Researcher: An arginine stands out on one strand of our target, the cold-shock protein from Enterobacteriaceae, as a positive charge among several hydrophobic side chains. The binder is a nanobody, numbered sequentially along its chain.

Target: MPGLIGYWKQFPTKDEYIKKHNMSKISCYSCGHEKFSDVGLIQVWDNHRRILCAKCKTTLFREED

Starting binder: QVQLQESGGGLVQPGGSLRLSCAASGSISDILDEGWYRQVPGKERELVATIAFDGVPLFADSARGRFTISRGNAKNTVYLQMNNLKPEDTAVYYCWSLTWSNLREFTWGQGTQVTVSS

A model of the two together, with the target as the first chain:
Amino acid sequence: MPGLIGYWKQFPTKDEYIKKHNMSKISCYSCGHEKFSDVGLIQVWDNHRRILCAKCKTTLFREED
Amino acid sequence: QVQLQESGGGLVQPGGSLRLSCAASGSISDILDEGWYRQVPGKERELVATIAFDGVPLFADSARGRFTISRGNAKNTVYLQMNNLKPEDTAVYYCWSLTWSNLREFTWGQGTQVTVSS
Repeated sequence: MPGLIGYWKQFPTKDEYIKKHNMSKISCYSCGHEKFSDVGLIQVWDNHRRILCAKCKTTLFREED
Repeated sequence: QVQLQESGGGLVQPGGSLRLSCAASGSISDILDEGWYRQVPGKERELVATIAFDGVPLFADSARGRFTISRGNAKNTVYLQMNNLKPEDTAVYYCWSLTWSNLREFTWGQGTQVTVSS
């Protein structure tokens, strides 16, 4: 099984996400929604963030605080 | 809102096994991540295992290779299978969940005592 950081690194960075989906305006690739929520990896205040679509809850990309 | 209740704790000899259960009730469709923390008296809670909303199990280094985490078919129960238990595993084990309605705080259970002693 991947470790915690390894799991997180499987998600693209924001720039990789934009490039992968050829987006001029960032949105959820699955449902088109344009608002996002973020959540930590281990703890709520974890610097390793997962960025989710606020509508369909799909994990889209990662960020580091 | 979601309520969590742990069960399955107890006294076990070193090398033994226990299976902890975390039963969720209420708005269970709102649950994203779930997992287990543990706390030795006088110390901070520490991560044991998490199961991400996509089903991927994740473990702290102290648990890797000895513990497994899984969801029941109805997604209202999370199990922590603990094998090859050591005295260092003695703690109160807390189930937790992260819900879509509140991404800023975990919901916690009341805890179940695990004691590993010869």

Modeller: The structures and binding outcomes here are all computed, with no measured affinities behind them. Each round compares a variant of the binder with the baseline, the best design so far.

Researcher: Does L103V, in CDR3, weaken binding?

Modeller: The starting binder cannot be placed reliably on the target, so the leucine's contacts are unknown. Yes, predicted binding weakens, and the baseline stays. The variant's placement is also uncertain, leaving the drop unexplained.

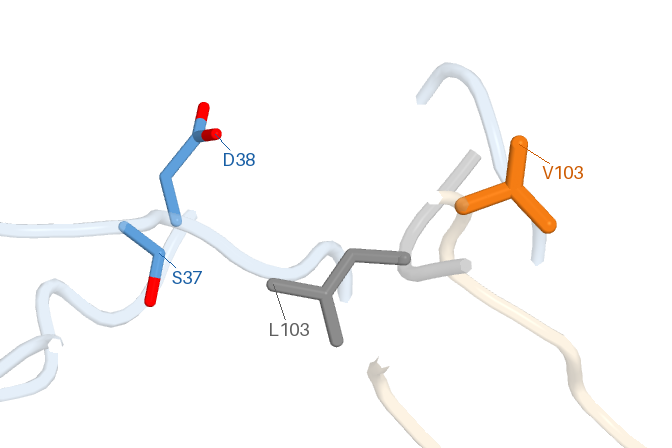
L103V, with the old side chain in gray, the new one in orange, and target S37 and D38 in blue. The close-ups each come from a single predicted structure, whose polar contacts are dashed; the discussion ignores those that don't recur across predictions.

Researcher: I'm deciding whether to order E105D, also in CDR3. Does it bind better or worse?

Modeller: The glutamate's partners are likewise unknown. Predicted binding is about the same, so E105 stays. Shortening the acid does not settle where the binder sits.

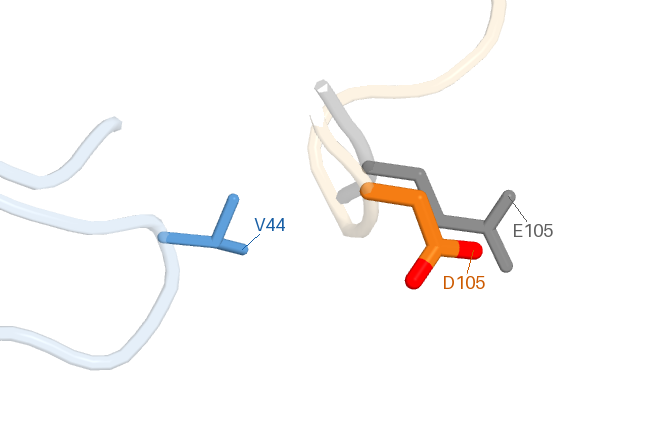
E105D beside target V44.

Researcher: Would you expect F53H, in CDR2, to help the binder engage?

Modeller: No contacts can be assigned to the phenylalanine. Yes, the replacement should help, and it enters the baseline. The binder now takes a definite position, with H53 resting against target K57 and hydrogen bonding to its backbone. Histidine probably suits this spot because it keeps a flat ring while adding nitrogens that can hydrogen bond.

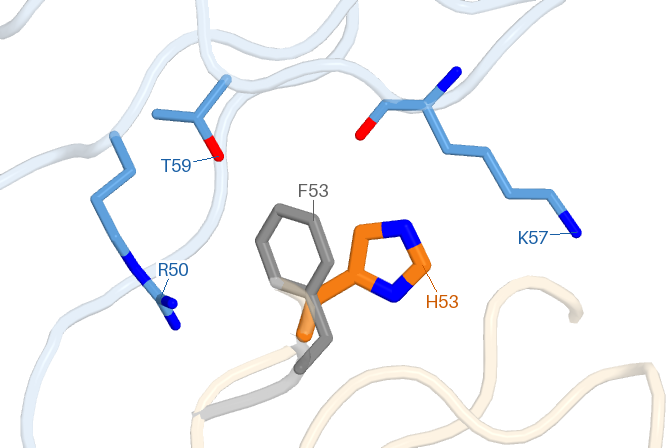
F53H with target R50, K57 and T59.

Researcher: What does D33W/V56I/L58E/F106Y do to affinity?

Modeller: D33 in CDR1 forms a salt bridge with that strand arginine, target R50. In CDR2, V56 touches target Y7, and L58 touches target L4 and Y7. F106 in CDR3 lies against target Q43 and V44. Predicted affinity falls sharply, and the baseline stands. The binder no longer docks reliably. Losing the salt bridge or putting an acid beside a hydrophobic helix could be responsible, but the effects cannot be separated.

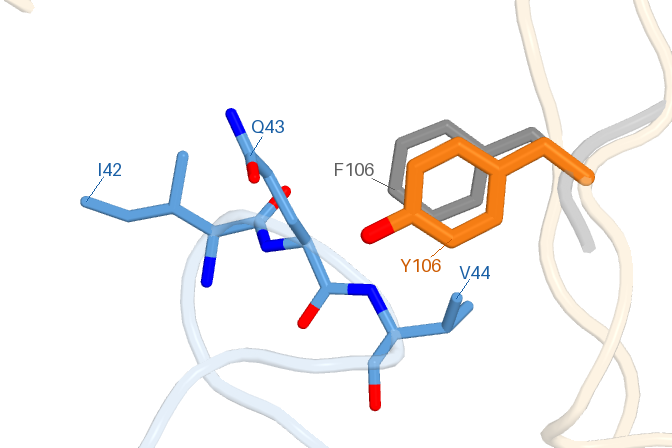
F106Y, laid onto the earlier design's pose, with target I42, Q43 and V44.

Researcher: Does L32T/D33G/L98V/L103I undermine what the baseline does well?

Modeller: In CDR1, L32 touches target V39 and L52, while D33 pairs with target R50. In CDR3, L98 grazes target V39 and V44, and L103 rests on target V39. Yes, it severely undermines predicted binding and is dropped. The binder's placement becomes uncertain. Removal of D33 is again a suspect, though the three leucine replacements may matter too.

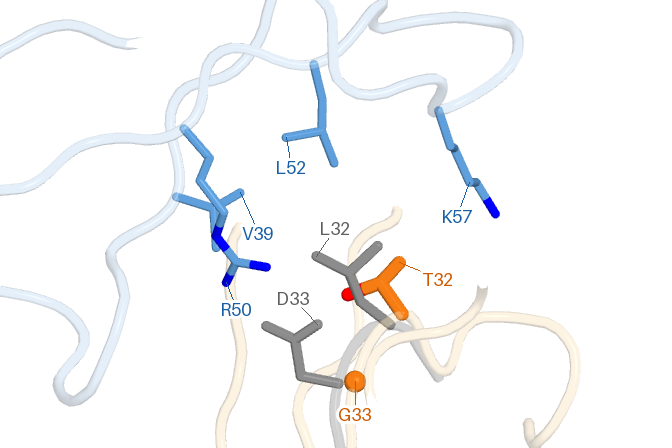
L32T/D33G, laid onto the earlier design's pose, with target V39, R50, L52 and K57.

Researcher: What does A52L/V56H/T99L/F106R do to the binder's affinity?

Modeller: A52 and V56 in CDR2 both touch target Y7. In CDR3, T99 has no lasting contact, and F106 meets target Q43 and V44. Predicted affinity rises, and all four replacements carry forward. Binder L52 and H56 still touch target Y7, L99 stays unengaged, and R106 hydrogen bonds to the backbone of target I42. Binder D54 loses its packing and hydrogen bond with target Y7. The new backbone bond or the larger side chain at 52 may outweigh that loss, but neither is tested alone.

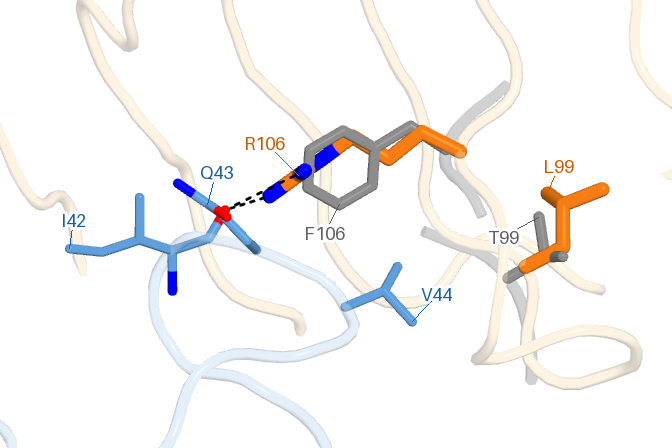
T99L/F106R with target I42, Q43 and V44.

Researcher: Does L58Q weaken binding?

Modeller: This CDR2 leucine lies against L4 and Y7 on the target's helix. No, predicted binding strengthens, making this the baseline. Q58 touches target G3 and L4 and hydrogen bonds to the latter's backbone. Target L4 gains contact with binder L52 and loses it with binder L47, while binder H53 and D54 gain hydrogen bonds to target T59 and Y7, respectively. A neutral amide plausibly suits the start of a helix, where backbone groups are exposed.

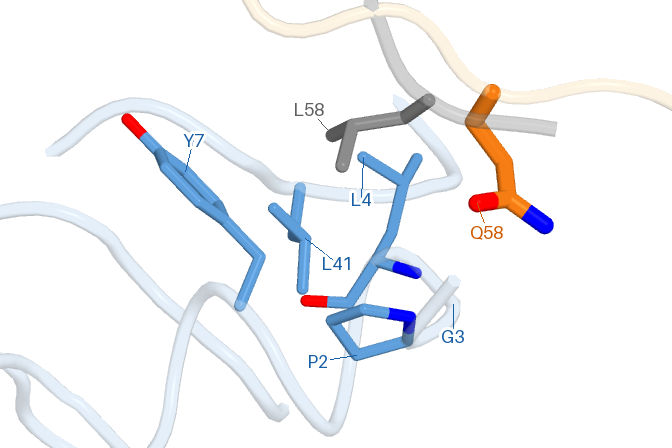
L58Q with target P2, G3, L4, Y7 and L41.

Researcher: If I order D54E, in CDR2, should it bind better or worse?

Modeller: The aspartate hydrogen bonds to target Y7. The variant is predicted to bind better and becomes the baseline. E54 forms a salt bridge with target R50, lies against target Y7, F11 and T59, and hydrogen bonds to that threonine. The extra methylene probably brings the acid within reach of the arginine. Binder L52 also gains target L41, and binder H56 touches target P2 and bonds to its backbone. In exchange, binder L32 leaves target V39 and L52, and binder H53 leaves target L52.

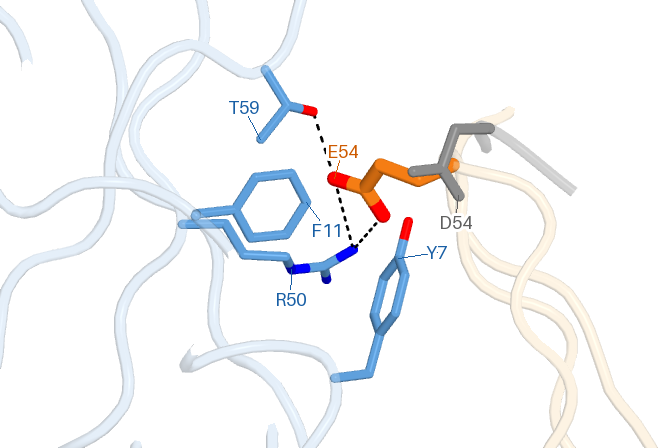
D54E with target Y7, F11, R50 and T59.

Researcher: Would you expect L98H to help engagement?

Modeller: This CDR3 leucine only brushes target V39 and V44. No, it should hinder engagement, so L98 stays. Histidine grazes just target V44, and binder L52 loses target L41. The leucine may help shape the binding surface in a way a polar ring cannot.

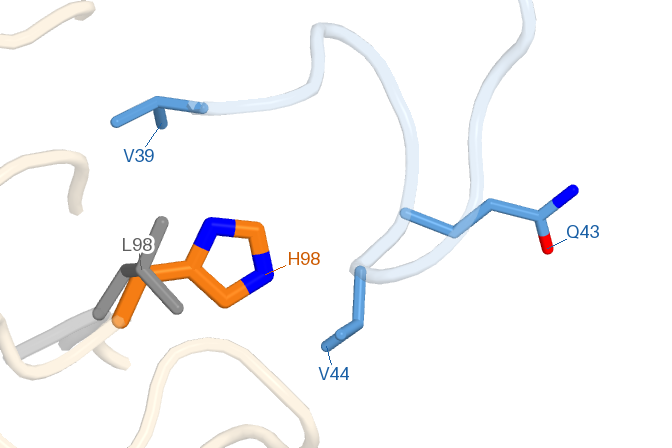
L98H with target V39, Q43 and V44.

Researcher: What does P57S, in CDR2, do to affinity?

Modeller: The proline rests on target M1. Computed affinity rises, and serine joins the baseline. S57 makes no lasting contact itself, but binder T50 now meets target L4 and binder Q58 regains target G3, while binder H56 stops packing against target P2. Removing proline's backbone constraint may let its neighbours settle against the helix.

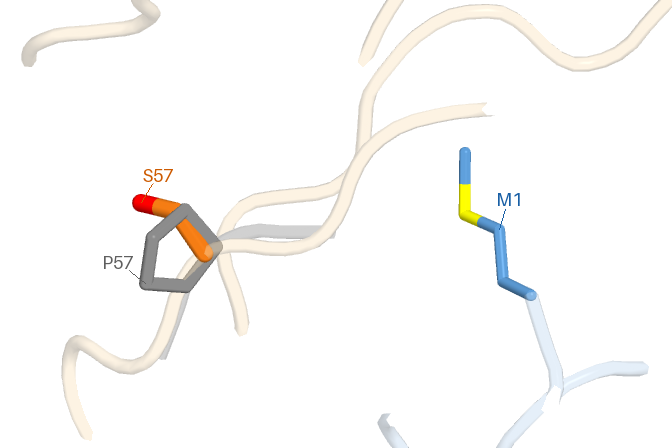
P57S beside target M1.

Researcher: Does L103R undermine the baseline's hold?

Modeller: This CDR3 leucine sits against target V39. No, it keeps pace in the predictions, though it is not adopted. Arginine retains that contact and hydrogen bonds to target S37 and the backbone of target D38, while binder L32 regains target V39. The new bonds may only repay the cost of taking a flexible, charged group out of water.

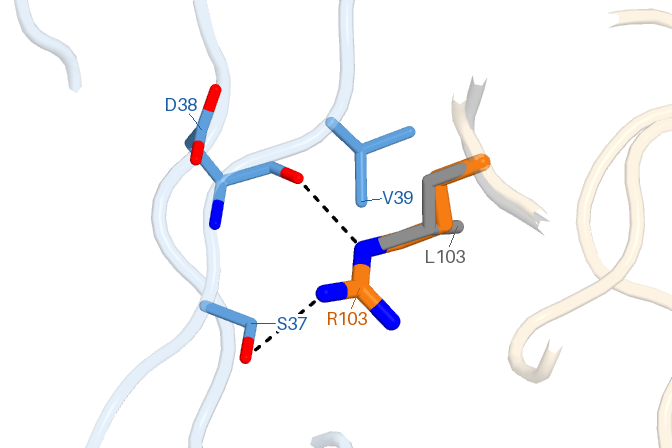
L103R with target S37, D38 and V39.

Researcher: What does going back to leucine, Q58L, do to affinity now?

Modeller: The glutamine currently touches target M1, G3 and L4. Predicted affinity drops steeply, so Q58 stays. Leucine keeps only target L4; binder T50 loses that same residue, and binder L52 loses target L41. Glutamine seems to help seat CDR2 as a whole, even though its earlier backbone bond is no longer evident.

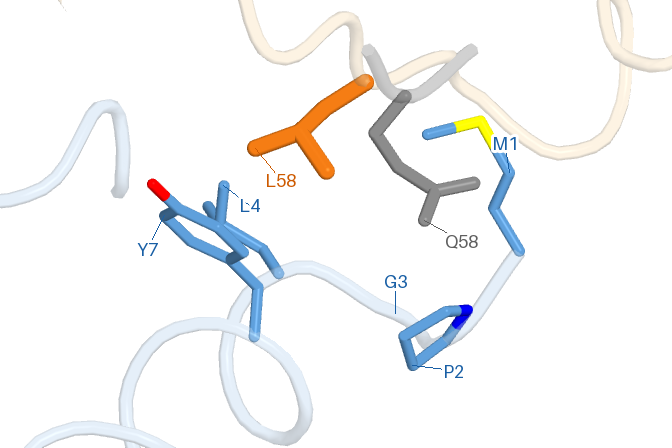
Q58L with target M1, P2, G3, L4 and Y7.

Researcher: Does D33E/L103F/R104M/E105Y weaken binding?

Modeller: Binder D33 pairs with target R50. In CDR3, L103 touches target V39, while R104 and E105 skim target V44. Yes, predicted binding weakens greatly, and the variant is set aside. No dependable docking remains. The longer acid may misalign the salt bridge, or the CDR3 replacements may disrupt their loop; this round cannot tell us which.

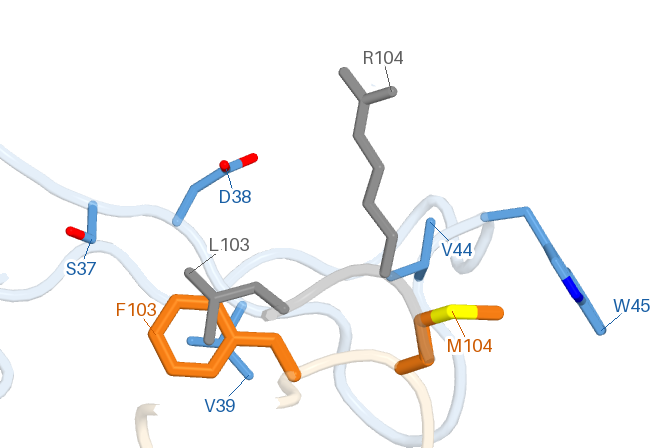
L103F/R104M with target S37, D38, V39, V44 and W45.

Researcher: I'm considering ordering Q58F. Does it bind better or worse?

Modeller: It replaces the same glutamine against target M1, G3 and L4. Predicted binding is far worse, and the baseline holds. The ring keeps target G3 and L4 but misses M1, and binder T50 and L52 lose the same contacts as with leucine. Both hydrophobic alternatives fare poorly, suggesting that this spot prefers a slender side chain with a polar tip.

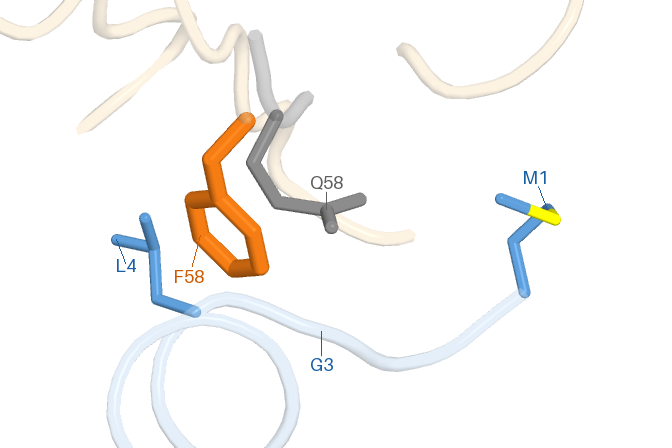
Q58F with target M1, G3 and L4.

Researcher: Would you expect F59M, next along CDR2, to help?

Modeller: The phenylalanine scarcely reaches target M1. No, modelled engagement seems unaffected, and F59 stays. Methionine makes the same glancing contact, so this position probably contributes little directly.

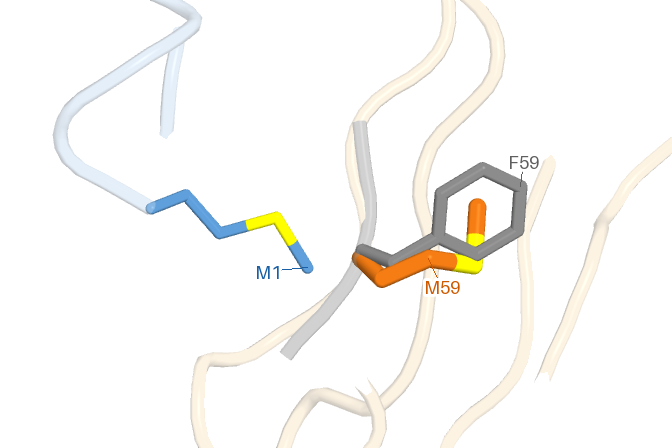
F59M beside target M1.

Researcher: What does S29R, in CDR1, do to affinity?

Modeller: The serine lightly brushes target K57. Predicted affinity is essentially unchanged, so S29 remains. Arginine also just brushes that lysine, perhaps leaving the positive charges enough room to avoid each other.

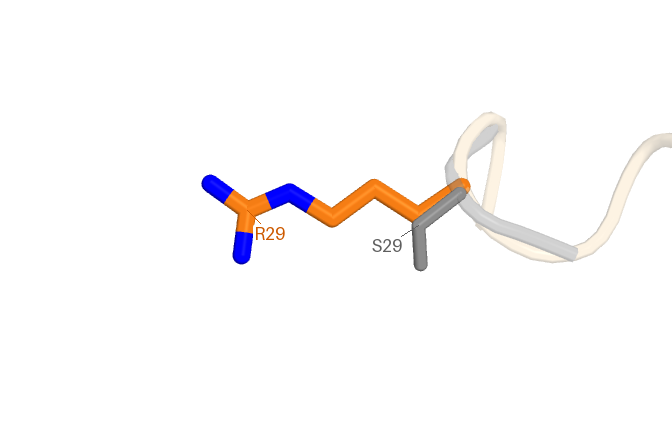
S29R, with no target residue close enough to be drawn.

Researcher: Does L52F, in CDR2, undermine what the baseline does well?

Modeller: Binder L52 nestles among target L4, Y7 and L41. Yes, predicted binding suffers badly, and leucine stays. Phenylalanine keeps those partners and also reaches target R50, but binder E54 loses its salt bridge to that arginine and its contact with target F11. Binder T50 loses target L4 too. A hydrogen bond from binder E54 to target Y7 and contact between binder H53 and target L52 appear without making up the difference. The ring probably crowds the charge pair apart.

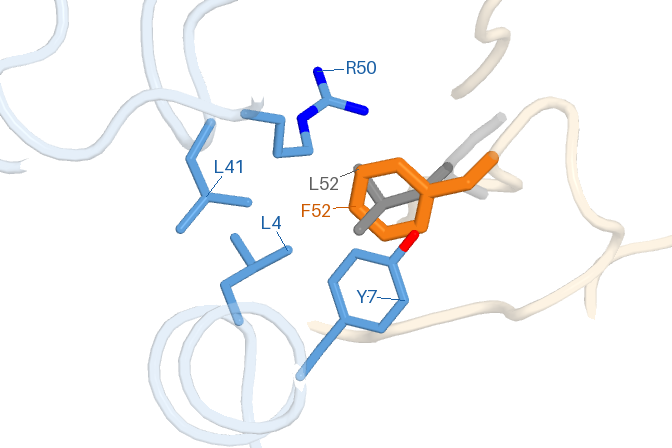
Binder L52F with target L4, Y7, L41 and R50.

Researcher: What does R104I do to the binder's affinity?

Modeller: This CDR3 arginine makes only marginal contact with target V44. Predicted affinity holds steady, and R104 is retained. Isoleucine is just as peripheral, which suggests the charge here matters little to the interface.

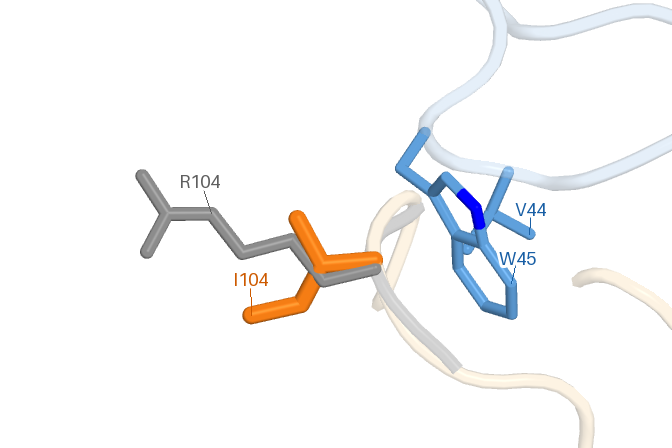
R104I with target V44 and W45.

Researcher: Which design comes out best overall?

Modeller: The one carrying A52L/F53H/D54E/V56H/P57S/L58Q/T99L/F106R. It is predicted to bind far better than the start, with a confidently modelled interface.

Final binder: QVQLQESGGGLVQPGGSLRLSCAASGSISDILDEGWYRQVPGKERELVATILHEGHSQFADSARGRFTISRGNAKNTVYLQMNNLKPEDTAVYYCWSLLWSNLRERTWGQGTQVTVSS

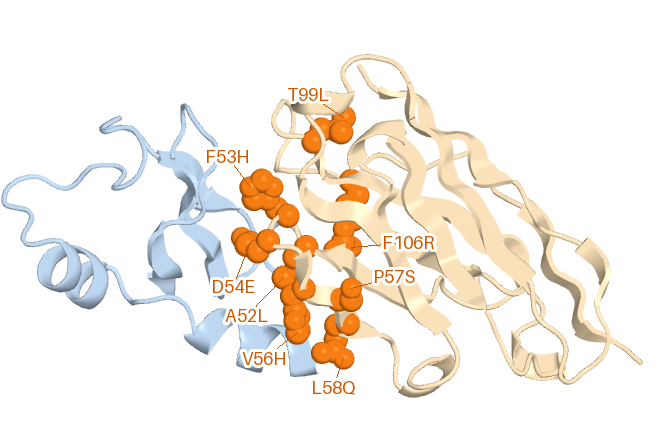
The whole final complex, with the target in pale blue, the binder in pale orange, and side chains that differ from the start as orange spheres.

Researcher: So what does this target want from a binder?

Modeller: The predictions favor acids around target R50, supplied by aspartate at binder position 33 and the longer glutamate at 54. CDR2 carries much of the rest: leucine at 52 against target L4, Y7 and L41, histidine at 53 bonding to the backbone of target K57, and glutamine at 58 by the start of the target's helix. Serine is preferred to proline at binder 57, and binder T50 and H56 also line that helix.

In CDR3, W100, which is never varied, lies against target S37, L52, A54 and K57. Either leucine or arginine at binder 103 can cover target V39, and binder R106 bonds to the backbone of target I42, though its separate value is unknown.

The predictions disfavor phenylalanine at binder 52, leucine or phenylalanine at 58, and histidine at 98; valine at 103 also fares worse in the starting design. Every variant replacing D33 does badly, although always alongside other replacements. Single replacements at peripheral binder positions 29, 59, 104 and 105 make little difference. Above all, the models favor side chains that fit against the helix while leaving both acids free to pair with the target's arginine.